Scientist: The target is a polyketide cyclase: MMQTSMLKKSAITILVITGLFTSVNAQQKESKEDLLKQVKALTAANAAIQKNLQVFDTLDFTVFSNRDWRRLHESHARDILVHFPDGHVEKGLDQHIKTLDAMFVYAPDTRIKEHPIRIGSGNITAVMGWMEGTFTEPMPAGNGQFIQPTGKKFRIPMATIGIWKDGVMTEEYLFWDNKTYMDQILGK

The starting binder is: MSILERIEDFAERFFEENGDDQSFEEFADAYRRSNGGDDDFDPDAFFAMYQFFFSFREDYRRRR

The two are predicted to dock like this:
Amino acid sequence: MMQTSMLKKSAITILVITGLFTSVNAQQKESKEDLLKQVKALTAANAAIQKNLQVFDTLDFTVFSNRDWRRLHESHARDILVHFPDGHVEKGLDQHIKTLDAMFVYAPDTRIKEHPIRIGSGNITAVMGWMEGTFTEPMPAGNGQFIQPTGKKFRIPMATIGIWKDGVMTEEYLFWDNKTYMDQILGK
Amino acid sequence: MSILERIEDFAERFFEENGDDQSFEEFADAYRRSNGGDDDFDPDAFFAMYQFFFSFREDYRRRR
Repeated sequence: MMQTSMLKKSAITILVITGLFTSVNAQQKESKEDLLKQVKALTAANAAIQKNLQVFDTLDFTVFSNRDWRRLHESHARDILVHFPDGHVEKGLDQHIKTLDAMFVYAPDTRIKEHPIRIGSGNITAVMGWMEGTFTEPMPAGNGQFIQPTGKKFRIPMATIGIWKDGVMTEEYLFWDNKTYMDQILGK
Repeated sequence: MSILERIEDFAERFFEENGDDQSFEEFADAYRRSNGGDDDFDPDAFFAMYQFFFSFREDYRRRR
């Protein structure tokens, strides 16, 4: 009776320990598989961010700086929303092209050559660049009037926050200090 | 008085009469009408007029 009781306790103890090892091993395998899925997802998300940042570089350095509006759709959705620093919102790619093109009327050498700060997370990019040029042609001032060129150079920092879907921006937020820009080009 | 000085004077009056929370579109419409214009807003002037609005509103706000 005593020896039979000890054998039953030993068998139960072995079964419990074996069940605990099996359960721990299954949980570790499930956890490892979950971690590998997370790594794969994070790797793909990072690759998407890097591609968006590259598209934004090409936008500024090549498309914008060469006034090549045929290519603006490579970075901008047709129905893009463009937010200006004061809260003004411009709707649509065609309207945004007109706004961008107006800059080159009075400063045909307008360009962005560098993005010293480039950050991305999820579907969002934040990029700081330098916009530079020279006020060399008459600036249309509405009502058929023109501000005569000063010949002054400008170099201002600009920041852009981009919201991306399917490899293009569907929204962007533009930031610059407009007083600094106007003071530079007008020679004030 | 230069063109820029006239636009600045117009902007100051516009903000005094209407407040500084008006939209750019409201400003641009008022400016166009101040010279008797009936035409659509000149798209080549859009960005320049936006910059004037933004700059002069900031100046107006600082002086208050």

Colleague: Every structure and binding outcome here is a computational prediction, not an assay measurement.

Scientist: Is F46L in the binder something I'd regret ordering, binding-wise?

Colleague: Probably; predicted binding gets worse. F46, in the binder's third helix, rests against the target's T99, and with leucine there is no reliable placement of the binder. The broad aromatic ring may cover that surface better than a smaller aliphatic group. The starting design remains our baseline.

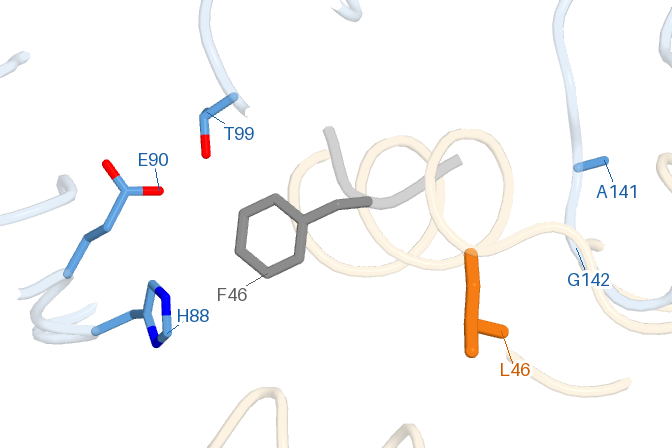
F46L overlaid on the baseline pose, with the old side chain gray, the new one orange and target residues, including H88 and T99, blue. Dashes in these pictures mark polar contacts in a single prediction; the text goes by what most predictions agree on, which may be fewer bonds.

Scientist: Does Q51P strengthen the binder's hold on the target?

Colleague: No, modelled binding gets weaker, so we keep glutamine. Q51, also in helix 3, lies against target N178, Y181 and M182 and makes a backbone hydrogen bond with N178. The proline variant has no dependable pose. Proline lacks an amide hydrogen and tends to bend helices, which could distort this part of the binding face.

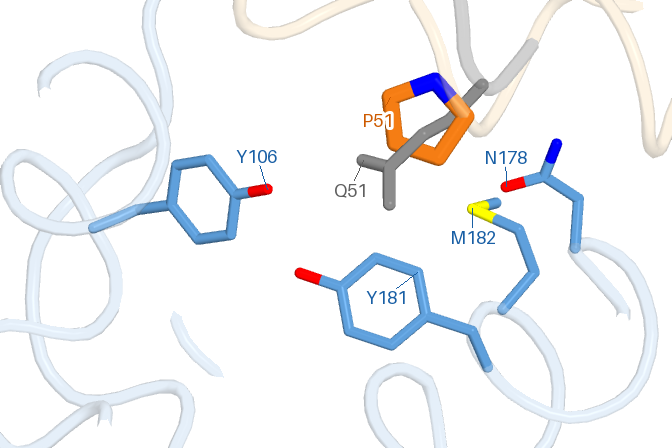
Q51P beside target Y106, N178, Y181 and M182.

Scientist: Real talk, is F54I bad news for binding?

Colleague: Yes, predicted binding suffers badly, and the mutation is dropped. F54 in helix 3 covers target P85, D86 and N178, whereas isoleucine leaves the docking uncertain. Both are hydrophobic, so shape is the likelier problem: isoleucine branches right beside the backbone and has less reach.

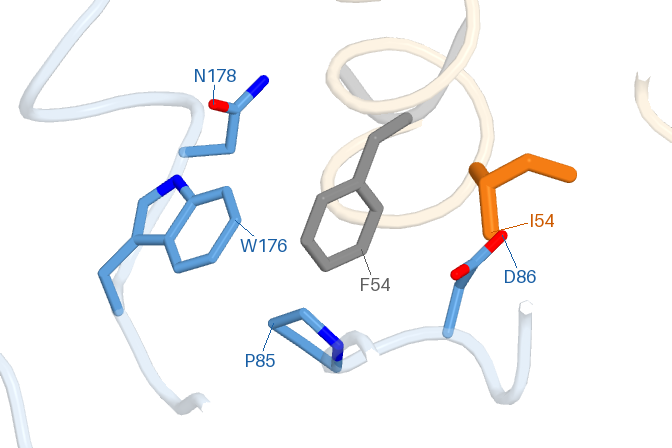
F54I overlaid on the baseline pose, near target P85, D86, W176 and N178.

Scientist: Would I regret ordering I3V/L4M/F47K?

Colleague: Probably; computed binding gets far worse, so none is kept. In helix 1, I3 touches target Q145, and L4 touches target I147 and L186. F47 in helix 3 nestles against target T99, M103 and W176. The variant has no trustworthy pose. A charged lysine in that largely nonpolar patch is my main suspect, but the three mutations aren't separated.

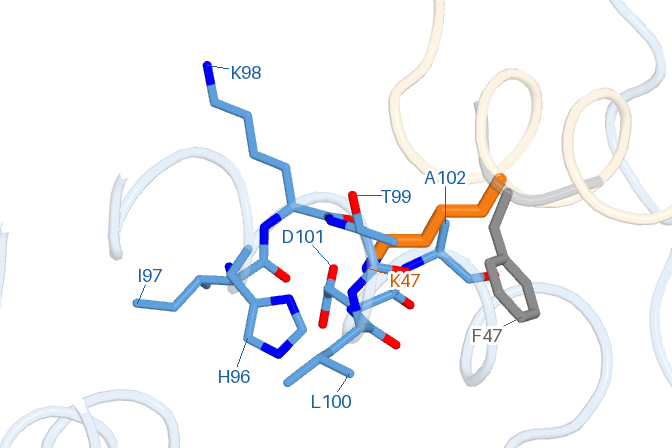
F47K overlaid on the baseline pose, along target residues H96 to A102.

Scientist: Does I3N strengthen the hold?

Colleague: No, predicted binding stays roughly where it is, and we keep I3. Asparagine preserves the packing against target Q145 and adds hydrogen bonds to that residue and the target's F146 backbone. Elsewhere, contacts come and go, with binder R57 losing its salt bridge to target D86. The new hydrogen bonds may only repay the cost of taking polar groups out of water.

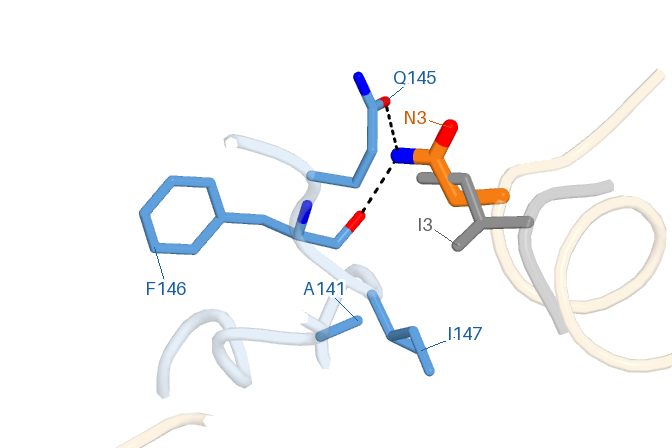
I3N beside target Q145, F146 and I147.

Scientist: Is D59G bad news for binding?

Colleague: No, the prediction is neutral, and the baseline stands. D59, late in helix 3, forms a salt bridge with target K179, while glycine makes no lasting contact. Binder S55 gains a hydrogen bond to target N178, which might compensate, or the salt bridge may simply be worth little.

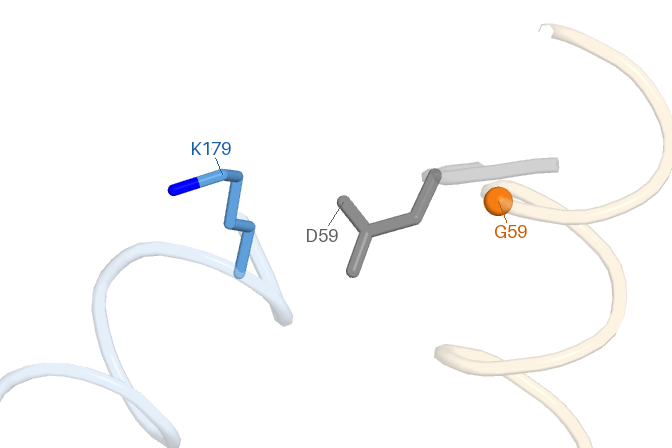
D59G beside target K179.

Scientist: Is F54M an order I'd regret?

Colleague: No, it improves predicted binding and joins the baseline. Methionine meets the same target residues as phenylalanine: P85, D86 and N178. Its flexible, unbranched chain may follow that surface better than either a rigid ring or a branched isoleucine. Binder E8 also gains a salt bridge to target K188, and binder D44 and F47 reach target A102, though helices 1 and 2 give up some contacts.

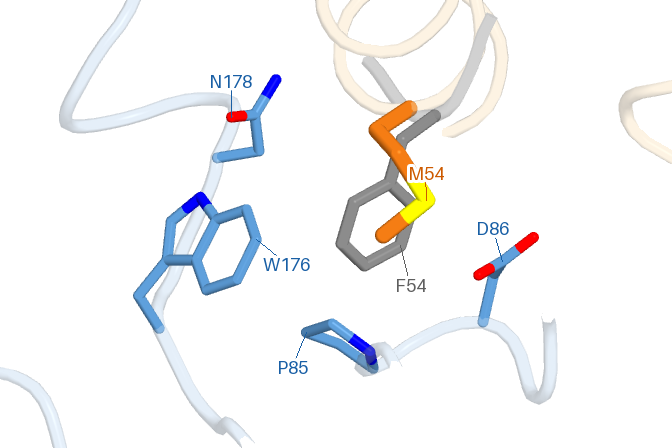
F54M among target P85, D86, W176 and N178.

Scientist: Does R6Q tighten the grip of that new baseline?

Colleague: No, modelled binding hardly moves, so R6 stays. This helix 1 arginine hydrogen-bonds to target Q145, and the shorter glutamine finds no consistent partner. That suggests the bond is dispensable.

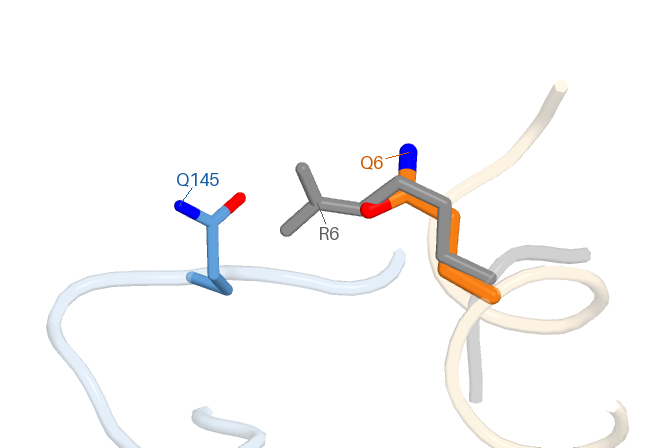
R6Q beside target Q145.

Scientist: Frankly, is F52L bad news?

Colleague: No, good news: predicted binding rises sharply, and L52 enters the baseline alongside M54. In helix 3, F52 presses against target I147 and M182, while leucine only grazes those residues and L186. Lighter contact doesn't explain so large a gain. Binder L4 does recover its packing against target I147, so perhaps removing the ring lets neighboring side chains settle onto this hydrophobic patch.

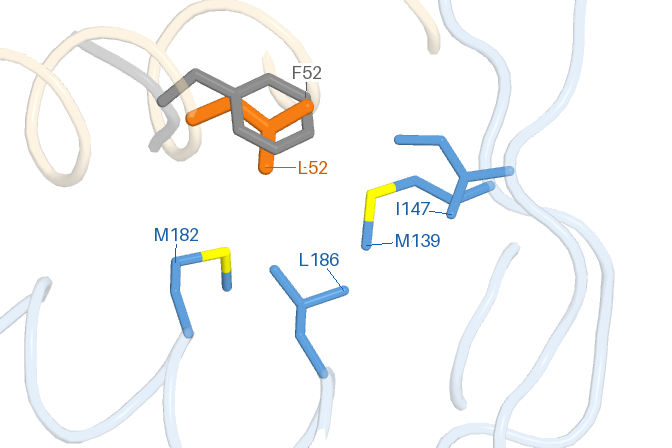
F52L among target M139, I147, M182 and L186.

Scientist: Would I be sorry to order A45S/Y50F/E58F?

Colleague: Not really; predicted binding is about unchanged, and the baseline stays put. All three sit in helix 3. Serine keeps alanine's contact with target P140 and adds a hydrogen bond to the target's G142 backbone. Without the tyrosine hydroxyl, F50 loses the hydrogen bond to target D86 but lies against it and H88. F58 leans on target K179, as the glutamate does. Gains and losses could be cancelling.

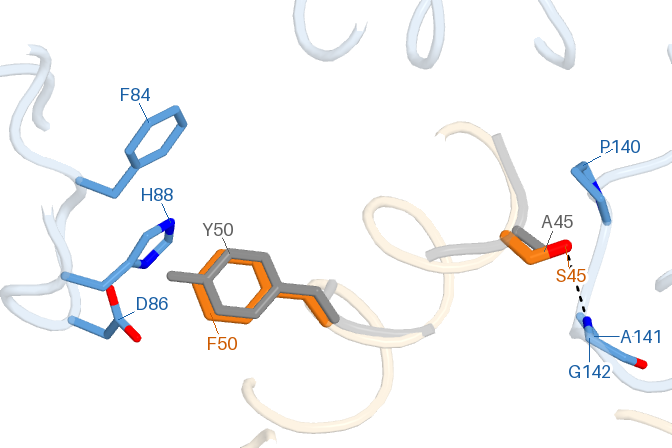
Y50F and A45S with target F84, D86, H88, P140 and G142.

Scientist: Does R64Q strengthen binding?

Colleague: No, it stays roughly level in the prediction, so we keep R64. Neither side chain engages the target steadily from this loop position at the binder's C-terminus, which fits the lack of effect.

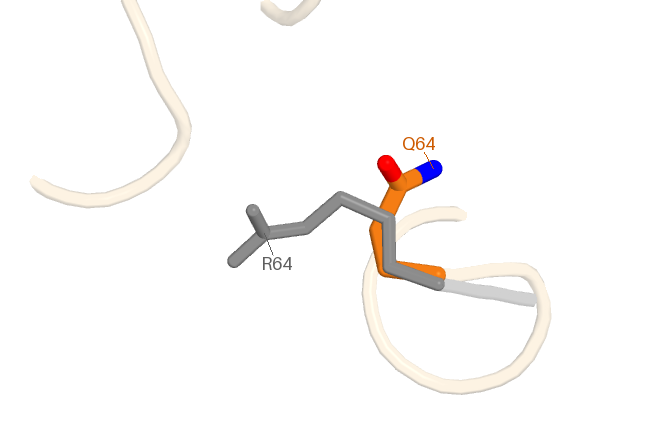
R64Q, with no target residue near enough to be drawn.

Scientist: Is A45L bad news for the interaction?

Colleague: Yes, computed binding suffers heavily, and alanine stays. A45 sits directly against target P140, and with leucine the binder has no well-defined position. Helix 3 probably approaches so closely here that a methyl group fits while a larger side chain pushes the surfaces apart.

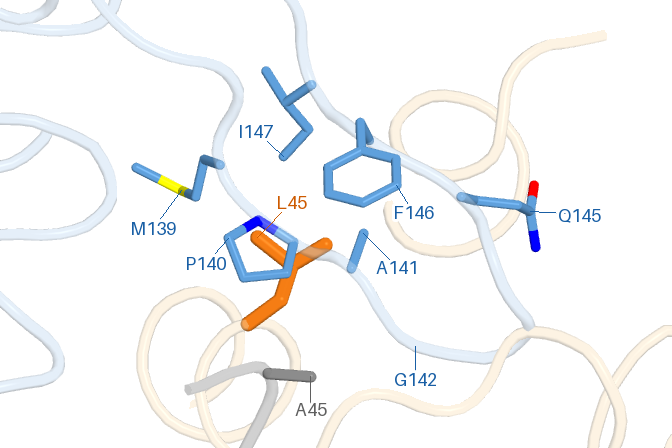
A45L overlaid on the baseline pose, near target M139, P140, A141 and G142.

Scientist: Is I3K/F41Y/D59N something I'd regret ordering?

Colleague: Probably; expected binding gets much worse, and all three are discarded. In the baseline, I3 contacts target Q145 and F146, the loop residue F41 touches target G142, and D59 pairs with target K179. The variant can't be placed with confidence. Losing that salt bridge is tolerated in D59G, which points toward the new lysine charge or tyrosine hydroxyl, but the cause is unresolved.

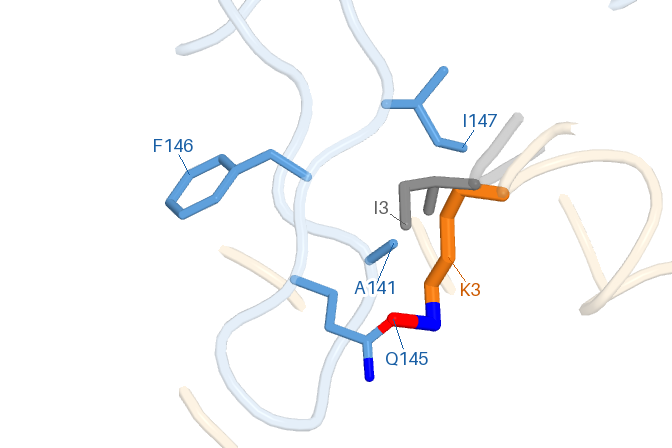
I3K beside target A141, Q145, F146 and I147.

Scientist: Does A48V give the binder a firmer hold?

Colleague: No, predicted binding is much the same, so A48 remains. Alanine in helix 3 touches target M139, and valine reaches target Y106 as well. There seems to be room for a little more bulk, though valine's weaker preference for helices may offset the added packing.

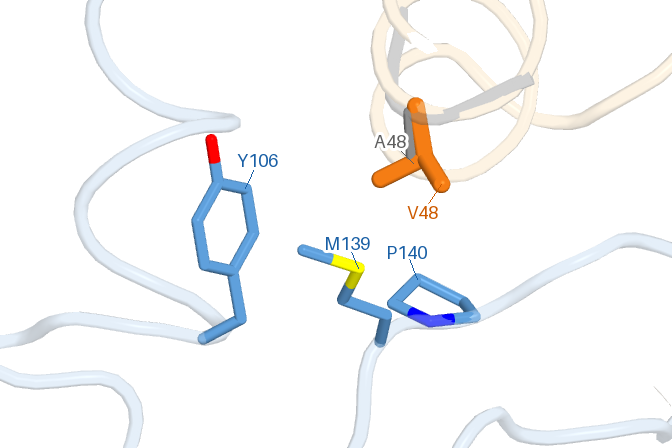
A48V beside target Y106, M139 and P140.

Scientist: Real talk, is A45I bad news?

Colleague: Yes, modelled binding falls steeply, and we again keep alanine. Its contact with target P140 gives way to an uncertain binding arrangement. Isoleucine and leucine branch differently yet fare alike, which suggests that size is the trouble.

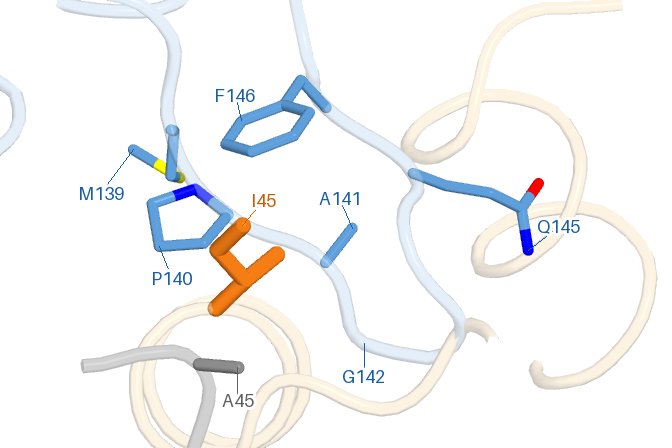
A45I overlaid on the baseline pose, near target M139, P140, A141 and G142.

Scientist: Would I regret ordering N35D/A45Y/Y50F?

Colleague: Probably; predicted binding is far worse, so the baseline holds. Position 35 in helix 2 only brushes target N143 and Q145, before and after. Y45 spreads beyond target P140 onto A141 and G142, while F50 lies against target F84, D86 and H88 without tyrosine's hydrogen bond. Meanwhile, binder F41 loses target G142, and binder M49 loses target A141. The bulky Y45 may be displacing its neighbors, consistent with the other large residues there, although this step doesn't isolate it.

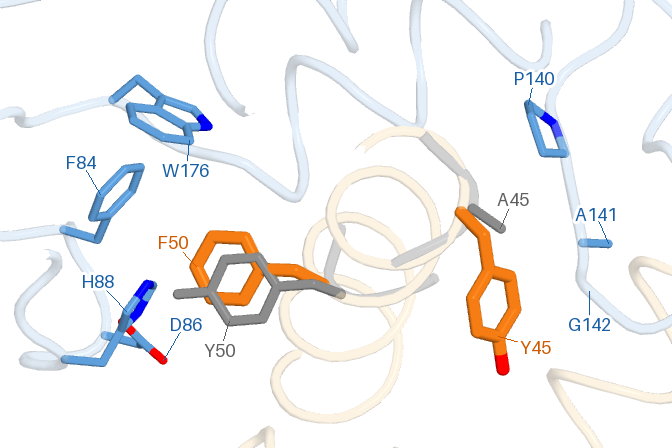
Y50F and A45Y with target F84, D86, H88, P140, A141 and G142.

Scientist: Does N35Q/P43A/Q51A strengthen the hold on the target?

Colleague: Yes, it strengthens predicted binding, and all three are carried forward. The longer Q35 turns a glancing contact into a hydrogen bond with target Q145. A43, early in helix 3, keeps proline's contact with target K98. A51 gives up glutamine's hydrogen bonds to target Y106 and N178 and sits against Y181 and M182, where a small nonpolar group is plausible. Unlike proline at 51, alanine also favors a helix. Nearby, binder F47 trades target A102 for W176. No single mutation can take the credit.

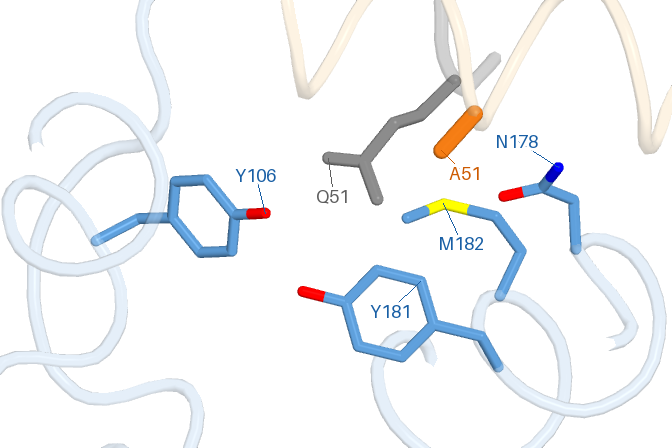
Q51A beside target Y106, N178, Y181 and M182.

Scientist: Which design comes out best overall?

Colleague: The one carrying N35Q/P43A/Q51A/F52L/M54 in place of the original residues at those positions. It is predicted to bind far better than the start, with a confidently modelled interface: MSILERIEDFAERFFEENGDDQSFEEFADAYRRSQGGDDDFDADAFFAMYALFMSFREDYRRRR

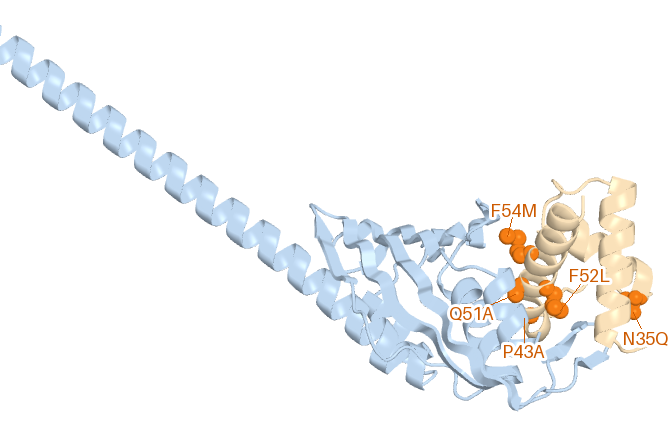
The final complex, with the target pale blue, the binder pale orange and side chains that differ from the start as orange spheres.

Scientist: So what does this target want from a binder?

Colleague: The predictions favor a largely hydrophobic face on helix 3, with side chains sized to fit. That means aromatic F46 against target H88 and T99, F47 against target M103, W176 and Y181, and Y50 by target F84 and D86. The clearest gains come from leucine at 52, beside target M182, and flexible methionine at 54, over target D86 and N178. Position 45 should stay small against target P140, while 48 accepts alanine or valine. Alanines at 43 and 51 with glutamine at 35 are favored as a set.

Around that core, binder I3 and L4 meet target Q145, I147 and L186, and the polar contacts of binder R6 and D59 appear individually expendable. The predictions argue against bulk at 45, leucine at 46, proline at 51, isoleucine at 54 and, less certainly, lysine at 47.